The target is a nuclear transport factor 2 family protein from Alphaproteobacteria: MVDRITEAVAVAQVATAYTVATRNRDVAGLKQLFHENAVMSGYLGPDLMVGGPEPFYDHLSANEVSPDYQSALLSVEVTGMTACARVAESNLFGMSFVNDFHFVKTKDGWLITSKLFHADPPEGQS

The starting design is a 63-residue minibinder: MPSPRLRRLLEVLRERGFDVRLAEDPDGYYIEASPIDPEIQVIAVLRGFAATIDGDKLRVVER

Structure prediction before any mutation:
Amino acid sequence: MVDRITEAVAVAQVATAYTVATRNRDVAGLKQLFHENAVMSGYLGPDLMVGGPEPFYDHLSANEVSPDYQSALLSVEVTGMTACARVAESNLFGMSFVNDFHFVKTKDGWLITSKLFHADPPEGQS
Amino acid sequence: MPSPRLRRLLEVLRERGFDVRLAEDPDGYYIEASPIDPEIQVIAVLRGFAATIDGDKLRVVER
């Protein structure tokens, strides 16, 4: 019996755990959600980031997260042992992000294998 | 006045036994749930809504 809602719920739980860990600056929690070989890609300001998640963990450890941080799950799709989800975040490091996550189902559950992010800069002044 | 799509989702969630309420702020109507329930998130997202987490509350809004 294949229950697409059950697997989609499991993936959504991982996406939510990512946002809770990010909100709480819980790097140890984030490391449990990401596959050990996961990649993160996107621009942070002018800097292109392509590689492992350590730069994100370092940034999160060095910077506070606003109490106004919010996240939104925008989509979730499961295909066999793979999945994707889109998550928006606001008030993170003064920016807003749209993240596309890819997941794989392992013996240890669903793990994030990639995060492709787009950062919108803070509302600027001219 | 909440949209027909939002009212329909509210009905679907209540038929499934979820304790949800219709709420309003300056940006419009939304469905509120507490605590955050991932099944509500998935149902909402599959129907084209955004499932926003604001603290310990879930807010389902039209995209």

The site has two parts. On the helical side, the target presents I5, A8, V9, A12, Q13, T16, T19 and R23. Alongside lie its loop residue Y69 and a strand running from Q70 to V76. Every statement about binding here rests on a prediction for the interface, and structures and outcomes alike are computed, not measured.

At the start, the binder's helix 2 spans both parts. Its P38 rests against target V9 and Q13, E39 against V9, V42 against A8, V9 and V76, and V45 against L73, L74 and S75, while Q41 hydrogen bonds to target T16. The binder's strand 3 pairs with the target strand through backbone hydrogen bonds, A51 to target L73 and I53 to target S71. Binder I53 also lies against target T16, and binder D54 and R63 hydrogen bond to target Q70 and the L74 backbone, respectively.

Each trial makes one replacement in the best binder so far, the incumbent.

## Trial 1: E39P

For the E39P variant, binding to the target probably deteriorates sharply. In helix 2, proline still meets target V9 as glutamate does, but the neighbouring binder P38 loses its own contact with V9. A second consecutive proline restricts the backbone and may shift the way this end of the helix sits. The starting design remains the incumbent.

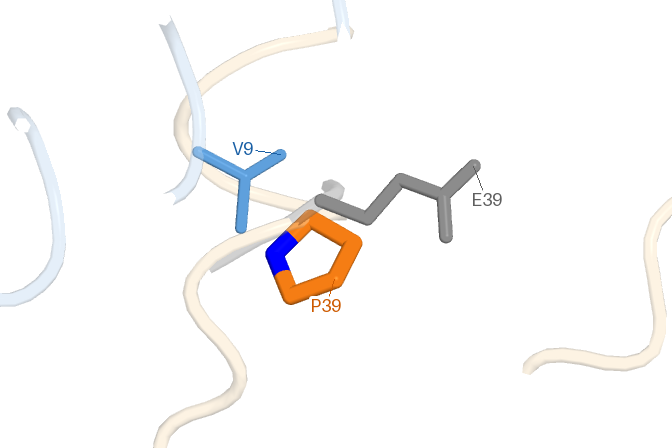
E39P beside target V9, with the old side chain in gray, the new one in orange and the target residue in blue. These views use one predicted model apiece and draw its polar contacts as dashes; the discussion ignores those that don't recur across predictions.

## Trial 2: L46F

Model output for L46F: improved binding to the target. Leucine at this helix 2 position only grazes target I5 and V76, whereas phenylalanine settles against R4, I5 and A8 on the target's helical side. Elsewhere, binder T52 gains packing with target Q70, and binder I53 with target T19. The larger ring plausibly reaches a surface that leucine leaves mostly unused. L46F is carried forward.

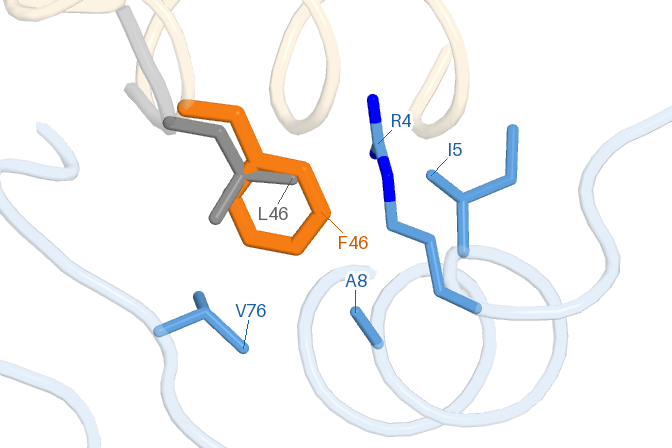
L46F with target R4, I5, A8 and V76.

## Trial 3: I36L

Note on I36L: predicted binding goes down steeply. This loop residue only brushes target T16, whether it is isoleucine or leucine. Farther away, the contacts of binder T52 with target Q70 and binder I53 with target T19 disappear. Moving the side-chain branch may reshape the loop, but the local contacts do not explain so large a drop. The incumbent keeps I36.

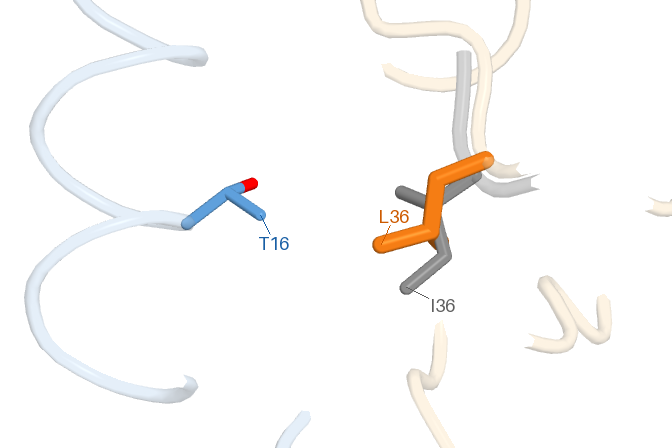
I36L near target T16.

## Trial 4: I53L

The I53L variant is predicted to bind the target worse. In strand 3, isoleucine lies against both target T16 and T19. Leucine keeps T16 and the backbone hydrogen bond to target S71 but gives up T19, and binder T52 comes away from target Q70. The two side chains are the same size, so shape is the likely cause: beta-branched isoleucine suits a strand and seems to fit these threonines better. I53 stays.

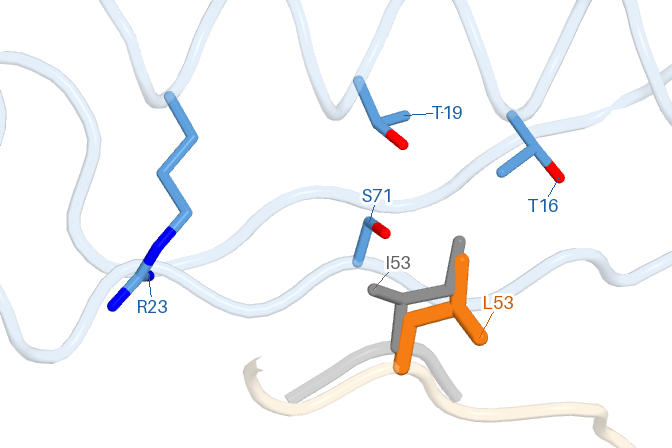
I53L with target T16, T19, R23 and S71.

## Trial 5: P38R

For P38R, the computed call is binding greatly weakened relative to the incumbent. Proline in helix 2 sits against target V9 and Q13; with arginine, the binder cannot be placed reliably, so there are no new contacts to read. A long, charged side chain may be a poor substitute for a compact ring that both fits the surface and fixes the backbone. The replacement is dropped.

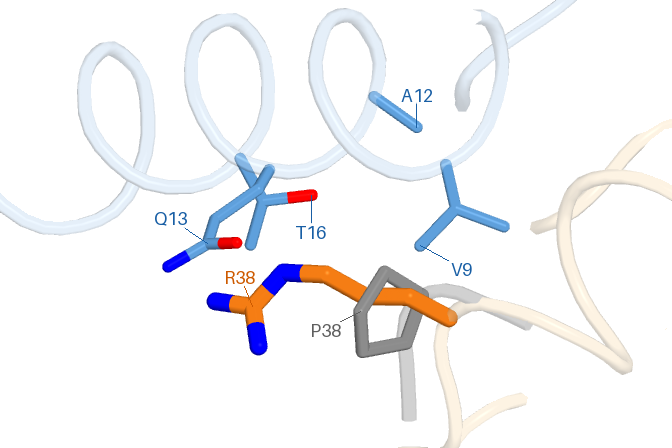
P38R with target V9, A12, Q13 and T16.

## Trial 6: V42M

With V42M, binding to the target is expected to deteriorate severely. Valine points from helix 2 onto target A8 and V9, and the methionine variant yields no trustworthy bound arrangement. A reasonable inference is that the two helices approach closely here, leaving room for a short hydrophobic side chain but not a long one. V42 is retained.

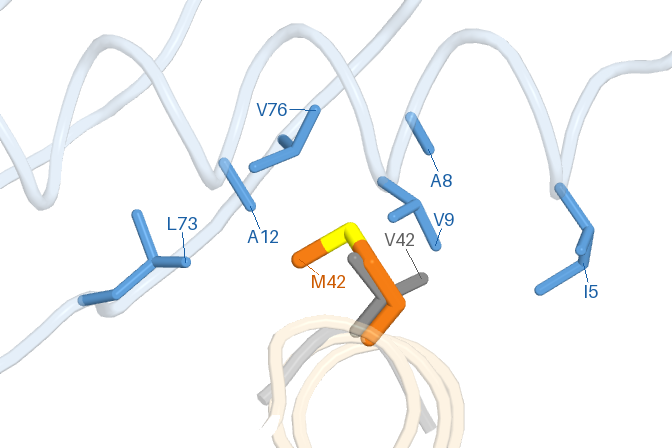
V42M among target I5, A8, V9, A12, L73 and V76.

## Trial 7: A51V

Model output for A51V: strongly impaired binding to the target. The backbone hydrogen bond from this strand 3 position to target L73 survives, and binder Q41 gains contact with L73. However, binder I53 loses its packing against target T19, as does binder R63 against target L74. Valine's extra methyl groups may nudge the paired strands out of their best fit. The incumbent is unchanged.

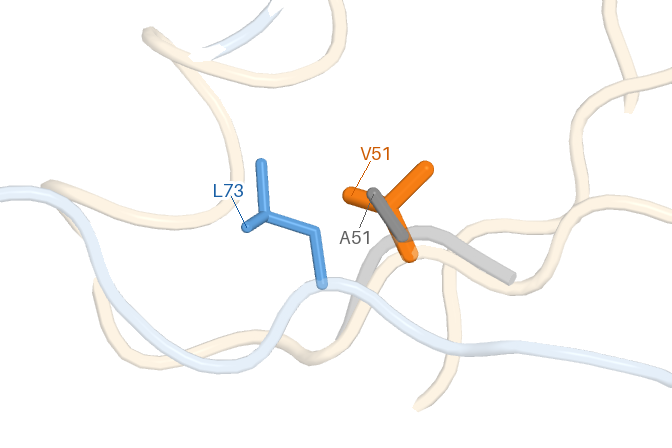
A51V beside target L73.

## Trial 8: R16E

Note on R16E: modelled binding stays about where it is. Binder position 16 lies in helix 1, and neither arginine nor glutamate makes a lasting contact with the target. Reversing the charge presumably matters little because the residue is outside the interface. The replacement is not adopted.

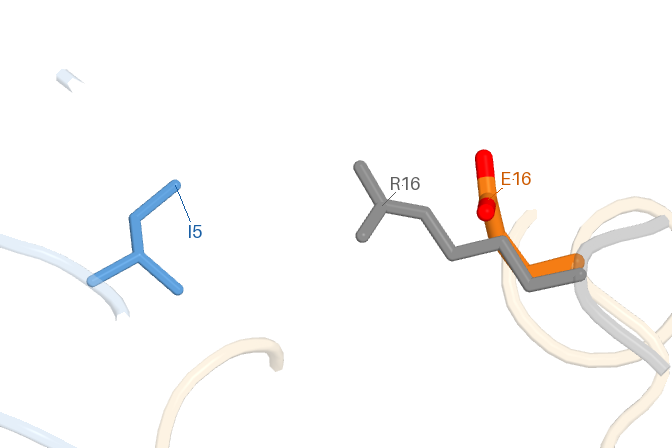
Binder replacement R16E, with target I5 drawn.

## Trial 9: T52V

The T52V variant is predicted to bind the target better. Threonine in strand 3 packs against target Q70, while valine makes only glancing contact with Q70, S71 and A72, so the contacts do not account for the gain. Valine keeps the branched shape and exchanges a hydroxyl for a methyl, which might favor the strand or make the residue easier to shield from water. T52V joins L46F in the incumbent.

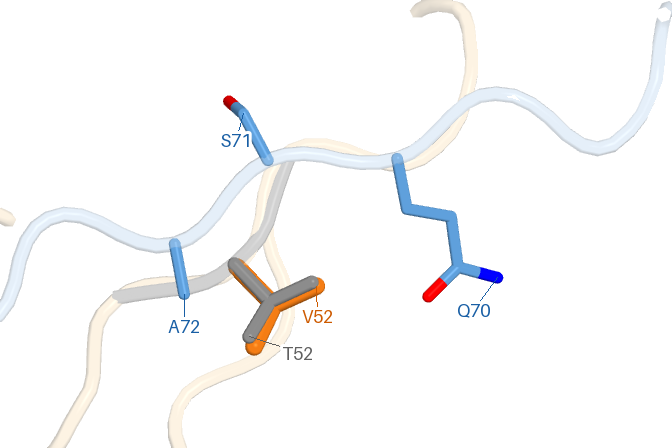
T52V with target Q70, S71 and A72.

## Trial 10: A51V

For A51V, now next to V52, the computed call is binding weakened relative to the incumbent. The backbone bond to target L73 holds, and new packing appears between binder I36 and target T16 and between binder Q41 and target L73. Binder R63 again loses its packing on target L74. The added contacts may reflect a displaced binder more than a better fit. A51 stays.

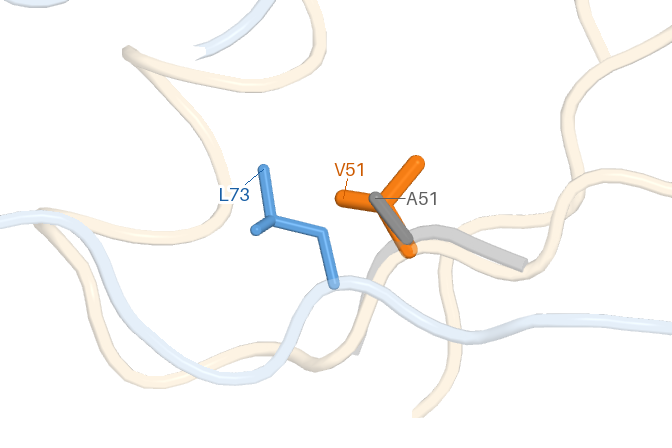
A51V and target L73 in the design carrying L46F/T52V.

## Trial 11: Q41M

For the Q41M variant, predicted binding to the target improves. Glutamine in helix 2 hydrogen bonds to target T16; methionine gives up that bond and lies against target L73. Binder P38 also loses contact with target V9. A flexible nonpolar chain against leucine seems to be worth more here than a hydrogen bond that must compete with water. The incumbent becomes Q41M/L46F/T52V.

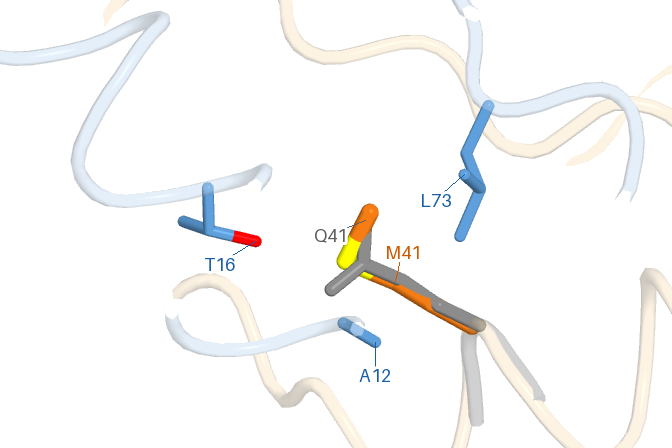
Q41M with target A12, T16 and L73.

## Trial 12: A51V

Model output for A51V in the presence of M41: impaired binding to the target. Valine preserves the backbone bond to target L73, and binder I36 gains target T16, but binder E39 no longer packs against target V9, nor binder R63 against target L74. That R63 loss accompanies valine in all three backgrounds, which suggests a local cost of added bulk. The replacement is set aside.

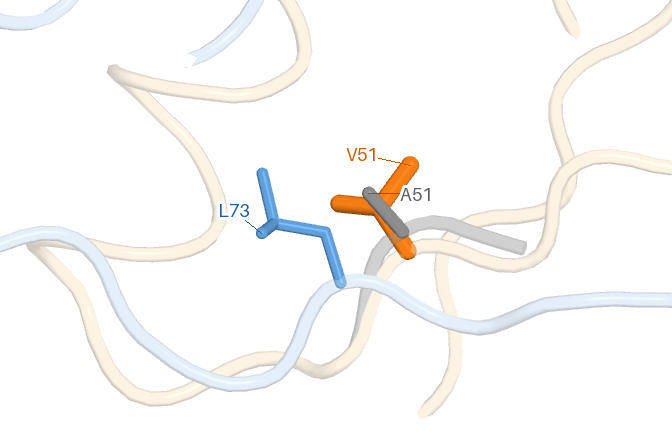
A51V and target L73 in the design carrying Q41M/L46F/T52V.

## Trial 13: F49N

Note on F49N: binding is expected to stay roughly level. Both phenylalanine and asparagine at this loop position merely skim target L73 and L74. Binder V52, which in the current incumbent does pack against target Q70, loses that contact without evident cost. The aromatic ring apparently adds little to the interface. The incumbent keeps F49.

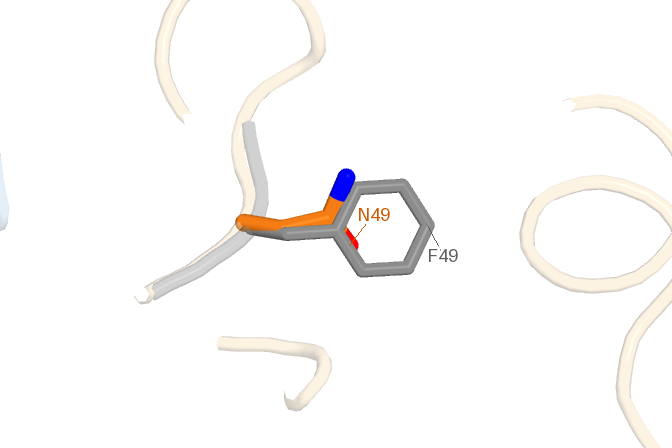
F49N, with no target residue near enough to be drawn.

## Trial 14: F46D

The F46D variant is predicted to bind the target about as well. In the incumbent, the helix 2 phenylalanine now rests on target A8; aspartate trades that packing for a salt bridge with target R4. Together with trial 2, this suggests that the position benefits from engaging the target's helical side, and that either a ring or a complementary charge can do so. F46 stays.

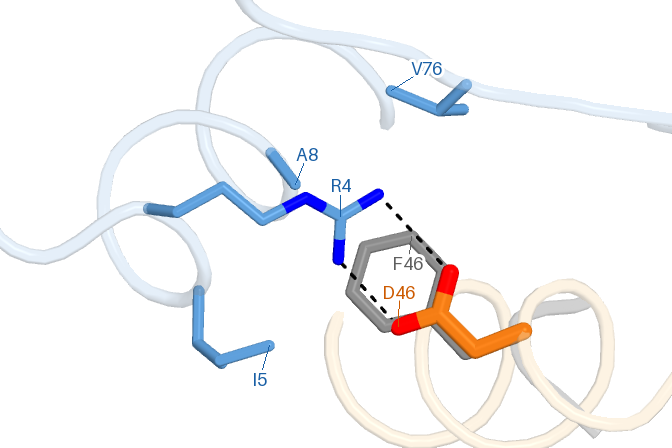
F46D with target R4, I5, A8 and V76.

## Trial 15: A51S

For A51S, the computed call is binding essentially unchanged relative to the incumbent. Serine maintains the strand 3 backbone bond to target L73, and no contacts shift elsewhere. It is polar but only a little larger than alanine, so size seems to matter more than polarity here. The incumbent retains alanine.

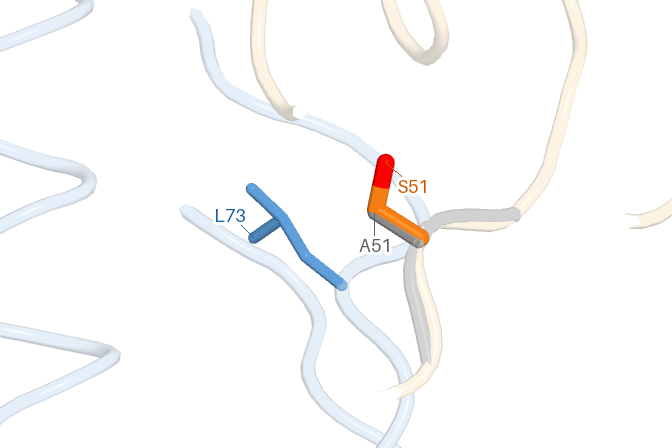
A51S beside target L73.

## Trial 16: A51R

For the A51R variant, binding to the target probably deteriorates greatly. Where alanine allows backbone pairing with target L73, arginine leaves the binder without a dependable modelled placement. Its charge may contribute, but crowding is the simplest reading of the whole series, with alanine and serine fitting where valine and arginine do not. The replacement is dropped.

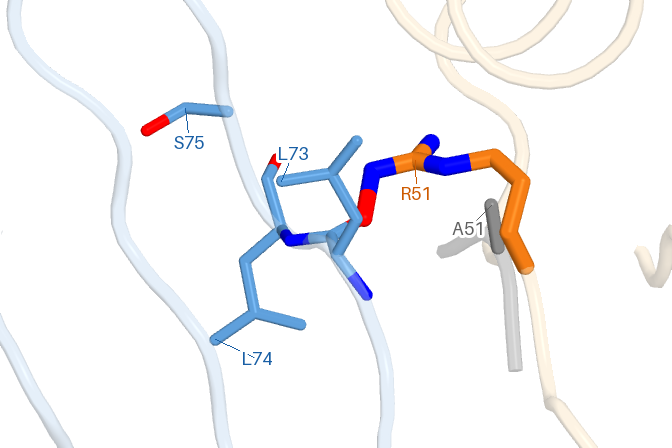
A51R with target L73, L74 and S75.

## The resulting design

The best design overall is Q41M/L46F/T52V. It is predicted to bind far better than the starting design, and its interface is modelled with confidence.

Its sequence: MPSPRLRRLLEVLRERGFDVRLAEDPDGYYIEASPIDPEIMVIAVFRGFAAVIDGDKLRVVER

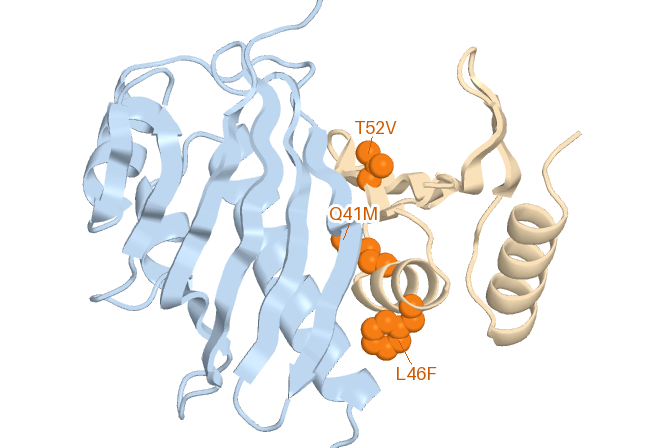
The whole final complex, with the target in pale blue, the binder in pale orange and the side chains of Q41M/L46F/T52V as orange spheres.

## What this target wants

The predictions favor a binder that lays a largely hydrophobic helix face across the site and pairs a strand with the target's strand. On binder helix 2, they favor compact residues against the target helix: proline at 38 by target A12 and Q13, and valine at 42 by target A8 and V9. Methionine at 41 does better against target L73 than glutamine does bonded to target T16. Binder position 46 accepts either phenylalanine against target A8 or aspartate paired with target R4.

On binder strand 3, positions 51 and 53 supply the backbone bonds to target L73 and S71. The predictions favor alanine or serine at 51, valine over threonine at 52, and isoleucine over leucine at 53, where it reaches both target T16 and T19. Binder V45, D54 and R63 also hold the target strand, though no trial tests alternatives to them. Binder positions 16 and 49 each tolerate the one replacement tried.

The changes to avoid, by these predictions, are long side chains at binder 38 and 42, added bulk at 51, proline at 39, and the seemingly mild exchange of isoleucine for leucine at 36 or 53.